# Mutating a minibinder against a Bacteroidales acyltransferase

The target is an acyltransferase from Bacteroidales.

Target sequence: MNSIIYNLREKGLKKPENPRWINYCYLLLKVPILCRMAKYVIYRYLHLPDSVNLLKGFYCSSNLLEVGEHTGLGNLHVIAWAKVTIGNNCSFSFDNKIITSTHDYDDFRKVIATPVTIGDNVWITSNVTILPGVTIGSNTVIGAGSVVTKNIQGGVFAAGNPCRVIRKINFKIEVNDNEKSLQ

Starting binder sequence: HNELIIEFDKDGELKSVEPAAGKGKKMMVMQDEEGVVWMRVPAVDDPEELKKELEKLKKLAKEIKEEAKQ

The predicted pose of the binder on its target:
């Protein structure tokens, strides 16, 4: 994926960021009487499908987020200086972060932003940090406390800091009523 | 949190239970090449009902392992 460089000293710089009133909506998620309205505004602003779930504490720093159907974001924290794409049927537990940007070590006034892509049916547990430029393939489980610094192929269990492929997933089944045996 | 992500180790013993924010009403199961089973199931709020559900899921995890050996 191609990186985008933002020079913070540049006059007229158009960096990806939220309008102030959108940031207030993220705060209003914690206010019970206003939470439904705040969610409505956030969903419209990010163009989130109605089937997506988010909880109080969810935050995205810009509108550079695309999320597929039936994905649960939880209280995910997204720093989107570059596009973040999350597929369908993903599940996020607590306190996860996606970061698309870092400062250039040779020039701290430059921000280097690289897109993050997460496939379909990706299970992100708790306290996972996903770094700039990472792609996580579909049908994958990321273990708790992981720091994902490199691409993770689909169909695996991966964990650790740095996150590494531990084992392949060789069986998947969807059960509608929990009573059916696997076939 | 509307879901649980549950891990059973290669011996069929419960290793972890993680709440998750999905809206799924469907159970999904994944198994790796060493026989570890991950399940994503609807959340259960009542602690006693959760214990019963975990026992059912533990039996299912063992059945999946036995069928894979055949």
């Amino acid at each position: 994926m191609n990186s985008i460089i933002y020079n913070l000293r540049e006059k007229g710089l158009k960096k990806p960021e939220n309008p102030r009133w959108i940031n207030y909506c993220y705060l209003l998620l914690k206010v019970p009487i206003l939470c439904r309205m705040a969610k409505y505004v956030i969903y419209r602003y990010l163009h989130l499908p109605d089937s997506v779930n988010l909880l109080k504490g969810f935050y995205c720093s810009s509108n550079l987020l695309e999320v597929g159907e039936h994905t649960g974001l939880g209280n995910l924290h997204v720093i989107a200086w570059a596009k973040v794409t999350i597929g369908n049927n993903c599940s996020f537990s607590f306190d996860n972060k996606i970061i698309t940007s870092t400062h250039d070590y040779d020039d701290f006034r430059k921000v280097i932003a690289t897109p993050v892509t997460i496939g379909d049916n990706v299970w992100i547990t708790s306290n996972v940090t996903i770094l700039p430029g990472v792609t996580i393939g579909s049908n994958t489980v990321i273990g708790a406390g992981s720091v994902v610094t490199k691409n993770i192929q689909g169909g695996v269990f991966a964990a650790g800091n740095p996150c590494r492929v531990i084992r392949k997933i060789n069986f998947k089944i969807e059960v509608n009523d929990n009573e059916k045996s696997l076939q | 949190h509307n879901e649980l992500i549950i891990e059973f180790d290669k011996d069929g013993e419960l290793k972890s239970v993680e709440p998750a924010a999905g809206k799924g009403k469907k159970m999904m199961v994944m198994q790796d090449e060493e026989g570890v089973v991950w399940m994503r199931v609807p959340a259960v709020d009542d602690p006693e009902e959760l214990k019963k559900e975990l026992e059912k899921l533990k039996k299912l995890a063992k059945e999946i392992k036995e069928e894979a050996k055949q």

All structures and effects on binding described here are computed predictions, not measurements.

## 1. M27E and R40N

The starting binder is the first working design. Its M27, in strand 3, pairs backbones with target V175 and rests against it. Its R40, in strand 4, lies against target W123 and hydrogen-bonds to S91, N121 and the N89 backbone.

The M27E/R40N mutant comes out far behind in the prediction and is dropped. It cannot be placed reliably on the target. Burying a charge beside V175 or losing the arginine's bonds could be costly, but the two effects cannot be separated.

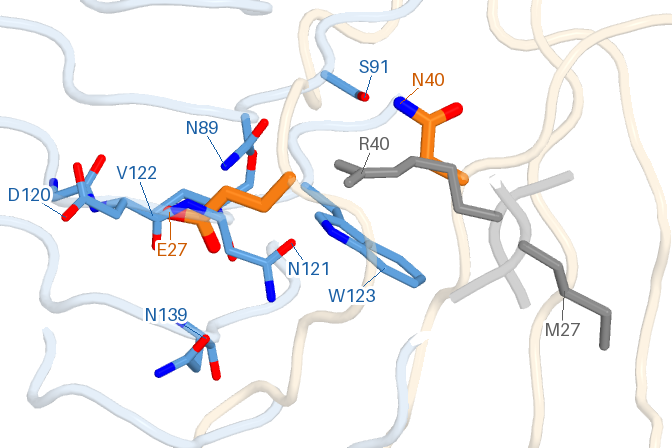
R40N and M27E laid onto the earlier design's pose, with the old side chain gray, the new orange, and target residues including S91, N121 and W123 blue. Only one of the repeated predictions is pictured each time, with dashes for its possible hydrogen bonds; some don't hold up in repeat predictions, and the text doesn't count them.

## 2. R40L

R40L changes only the arginine that meets target N89, S91, N121 and W123.

This mutant falls behind in the prediction, so R40 stays. Leucine still touches target S91 and W123 but makes none of the arginine's hydrogen bonds, suggesting that nonpolar contact alone does not satisfy this partly polar patch.

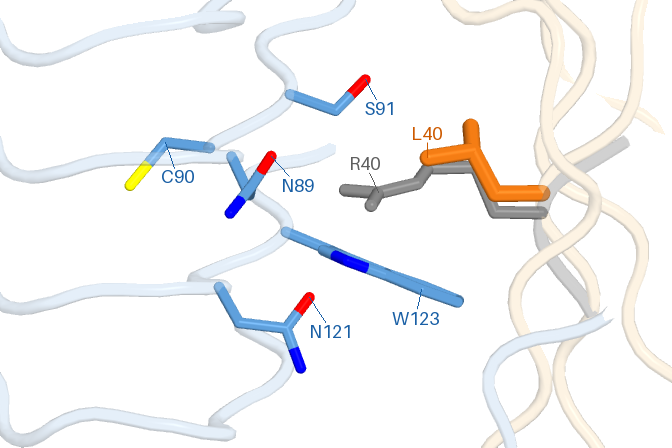
R40L beside target N89, S91, N121 and W123.

## 3. E67T

E67T alters a residue in the binder's helix that has no lasting contact with the target.

The prediction puts the mutant level with the working design, which keeps E67. Threonine does not engage the target either, probably explaining the indifference.

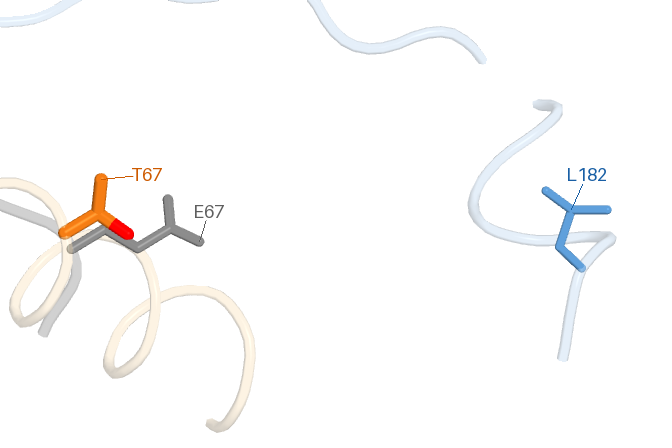
E67T with target L182.

## 4. K23F

K23F replaces a binder loop lysine that runs along target S51, V52 and N53 and hydrogen-bonds to the backbones of D50 and V52.

The mutant comes out ahead in the prediction and becomes the working design. Phenylalanine lies against target H70 instead. Nearby, binder A20 reaches target S93, and the backbone of binder A21 trades a hydrogen bond with target N53 for one with S91. Contact between the two rings may seat the loop more favorably.

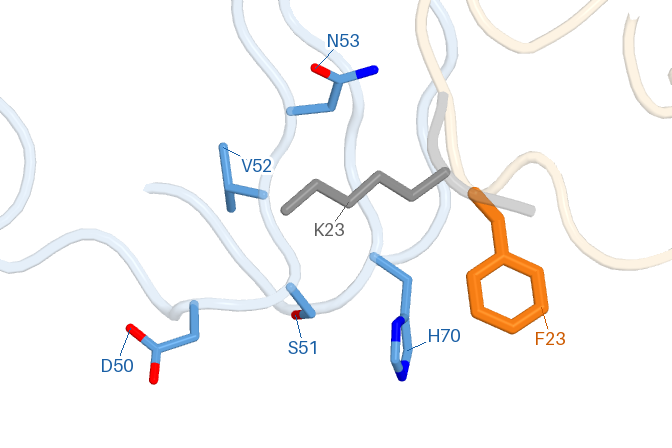
K23F with target D50 to N53 and H70.

## 5. A21S and M27Y

Binder A21, in the same loop, touches target G72 and bonds through its backbone to S91 and F92. Binder M27 pairs with target V175.

Together, A21S and M27Y come out ahead in the prediction, and both are carried forward. The serine adds hydrogen bonds to target N53 and the G74 backbone, while binder F23 gains a backbone bond to target H70. Tyrosine preserves the V175 contacts. A small hydroxyl anchoring the loop is a plausible explanation, though either mutation could supply the gain.

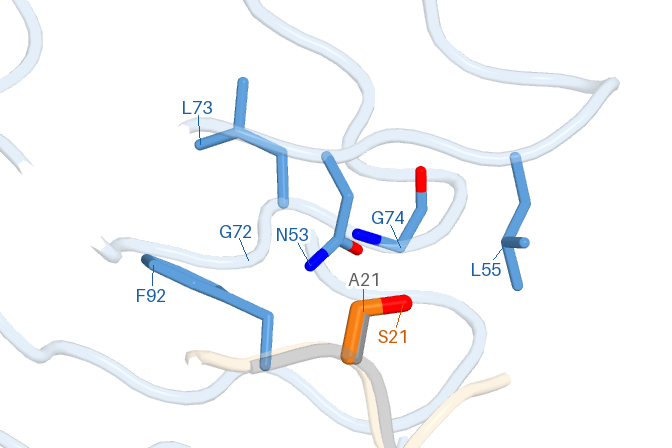
A21S among target N53, G72, G74 and F92.

## 6. H1Q

H1Q changes the binder's first residue, which by now only grazes target L55.

The predicted result is about even, and H1 is retained. Glutamine settles against target L55 and F94, but contacts made by a presumably mobile chain end seem to be worth little.

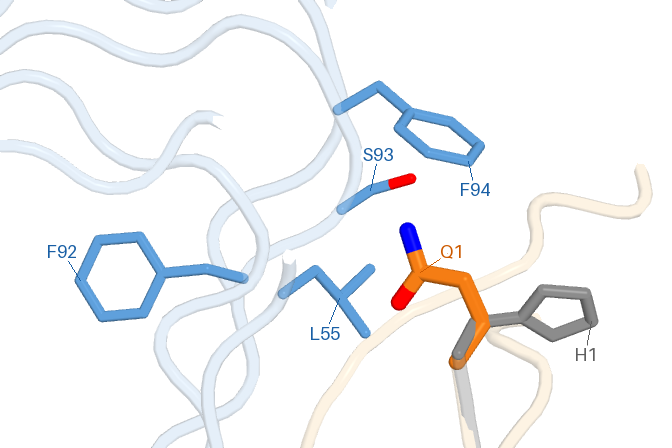
H1Q with target L55 and F94.

## 7. E34K

E34K reverses the charge of a binder loop residue that lies alongside target R167 and forms a salt bridge with it.

Mutant and working design come out level in the prediction, so E34 remains. Lysine keeps the contact but loses the bridge. That bridge may be dispensable because binder D32 also pairs with R167.

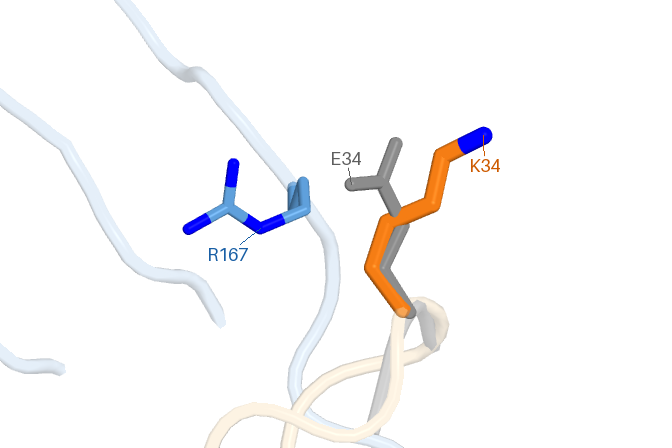
E34K beside target R167.

## 8. F23I and R40Y

Binder F23 meets target H70 through both ring and backbone. Binder R40 bonds to the backbone of target N89 and leans on S91 and W123.

With F23I and R40Y, the mutant lands far behind in the prediction and is discarded. No dependable arrangement of the complex emerges. Isoleucine lacks the flat ring, and tyrosine lacks arginine's charge and flexibility, so either or both may be responsible.

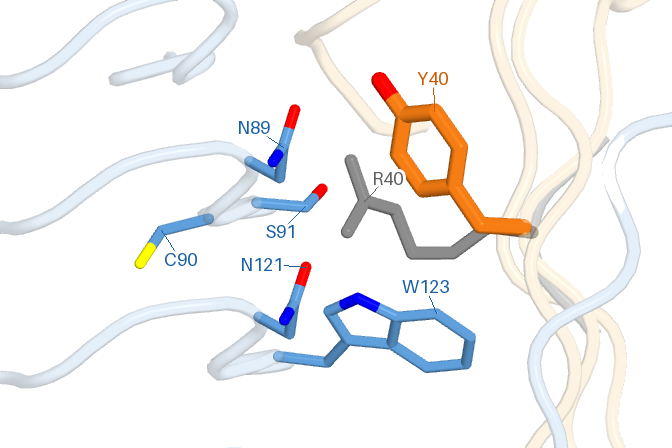
R40Y with target N89, S91, N121 and W123.

## 9. K26T

K26T shortens a lysine in binder strand 3 that touches target E174 and N176, forming a salt bridge with the glutamate.

In the prediction it comes out behind, and K26 is kept. Threonine only skims target E174 to N176, and binder S21 loses its backbone bond to target S91. The likeliest cost is the missing salt bridge, which needs a long, positive side chain.

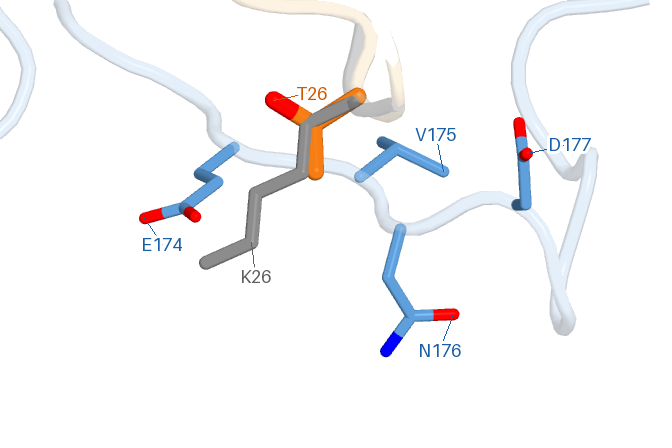
K26T with target E174 to D177.

## 10. E34D

E34D shortens the binder's loop glutamate beside target R167 while preserving its charge.

The prediction is essentially unchanged, and the mutation is not adopted. Aspartate maintains both the contact and the salt bridge. Since lysine does about as well, neither charge nor exact length appears important here.

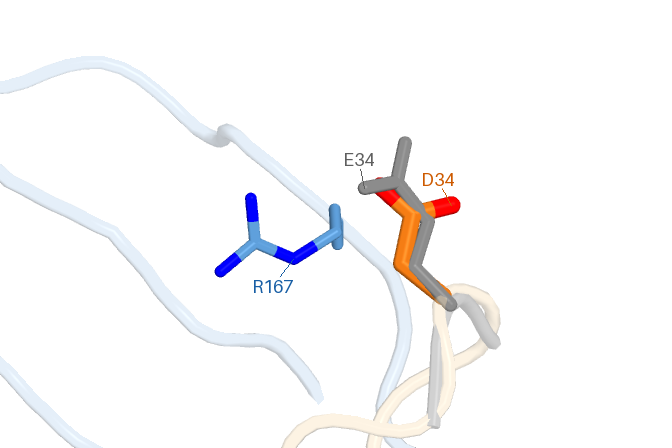
E34D beside target R167.

## 11. E18S

E18S replaces a glutamate in binder strand 2 that hydrogen-bonds to the side chain and backbone of target S126.

The mutant draws level in the prediction, leaving E18 in place. Serine gives up those bonds and merely brushes target S93. Water may satisfy S126 about as well as the glutamate does.

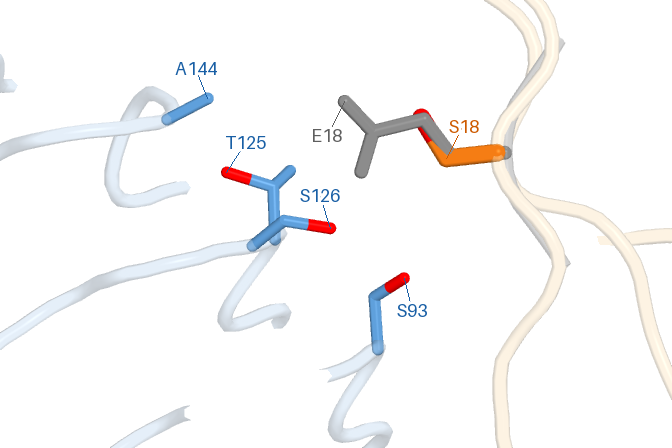
E18S with target S93, T125 and S126.

## 12. M39R

M39R introduces a charge in binder strand 4, where methionine makes only glancing contact with target W123.

The mutant comes out behind in the prediction, so M39 stays. Arginine forms a salt bridge with target E174, but binder K26 loses its own, and the backbone of binder Y27 switches from target V175 to E174. The new charge seems to compete for an occupied partner and disturb the strand pairing.

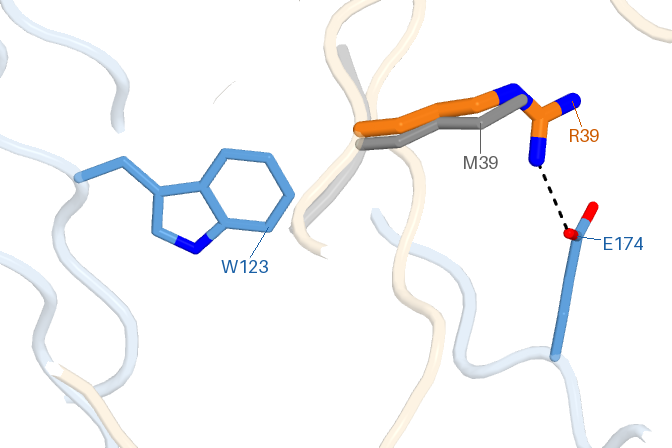
M39R with target W123 and E174.

## 13. F23K

F23K restores the binder's original lysine, now alongside S21 and Y27, in place of the ring against target H70.

The prediction puts this mutant far behind, and F23 is retained. Lysine returns to target D50 through N53, abandoning H70. Binder A20 leaves target S93, and binder S21 now bonds to target N53 through its backbone instead of its hydroxyl. The large penalty suggests that the serine's favorable seating depends on phenylalanine holding the loop in place.

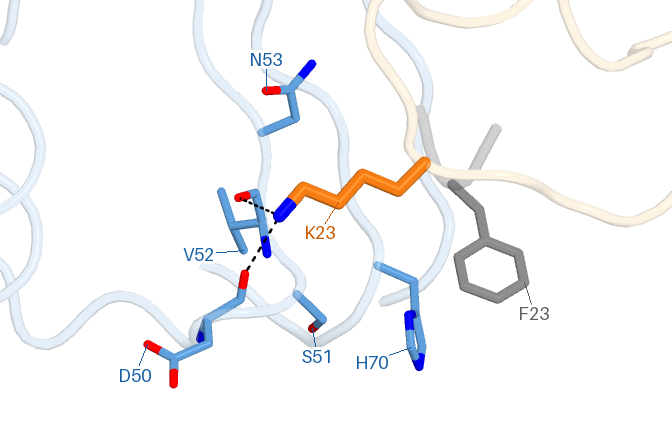
F23K with target D50 to N53 and H70.

## 14. S21G and Q31M

S21G removes the binder hydroxyl that reaches target N53 and G74. Q31M replaces a glutamine in binder strand 3 that lies against target F171 and pairs with the backbones of N170 and F171.

The pair comes out behind in the prediction and is set aside. Methionine preserves the glutamine's contacts. Glycine makes only backbone bonds, to target N53 and F92, and binder F23 moves from target H70 to S51 through N53. These shifts point to a loosened loop, although this mutant alone cannot assign the loss.

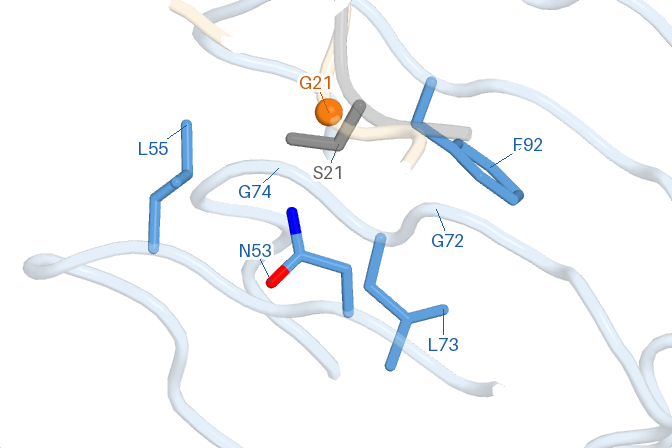
S21G among target N53, G72, G74 and F92.

## 15. Q31M

Q31M is now made alone, at the binder glutamine paired with target N170 and F171.

It comes out ahead in the prediction and is kept. The contacts are unchanged and do not explain the gain, though nonpolar methionine may suit the F171 ring better than an amide does. The result implicates S21G in the previous mutant's loss.

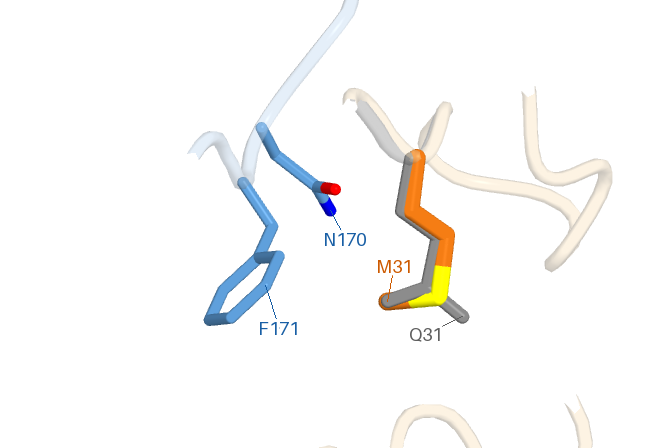
Q31M beside target N170 and F171.

## What the target favors in a binder

The best design carries A21S, K23F, M27Y and Q31M. It comes out far ahead of the starting binder in the prediction, with a confidently modelled interface.

Final binder sequence: HNELIIEFDKDGELKSVEPASGFGKKYMVMMDEEGVVWMRVPAVDDPEELKKELEKLKKLAKEIKEEAKQ

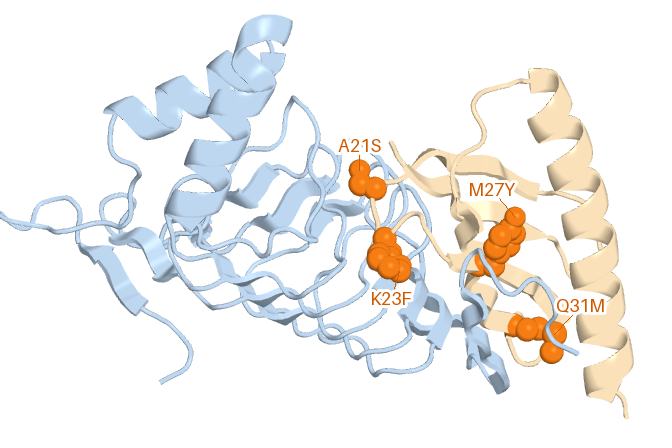
The final complex, with the target pale blue, the binder pale orange, and side chains that differ from the start as orange spheres.

The predictions favor a binder whose strand 3 pairs with target N170 to V175. Along it, they prefer methionine to glutamine at 31, accommodate tyrosine at 27, and favor a long, positive residue at 26 opposite target E174. Binder M28, M30 and W38 cover target W123 and its surroundings, though no mutant tests them.

In the binder's loop, the favored combination is an aromatic ring at 23 against target H70 and a small hydroxyl at 21 between target N53 and G74. At binder position 40, arginine fares best of the residues tried, offering both hydrogen bonding and contact with target W123.

Binder positions 1, 18, 34 and 67 tolerate the mutations tried. The predictions argue against lysine at 23, probably glycine at 21, removing the positive side chains at 26 or 40, and an arginine at 39 that competes for target E174.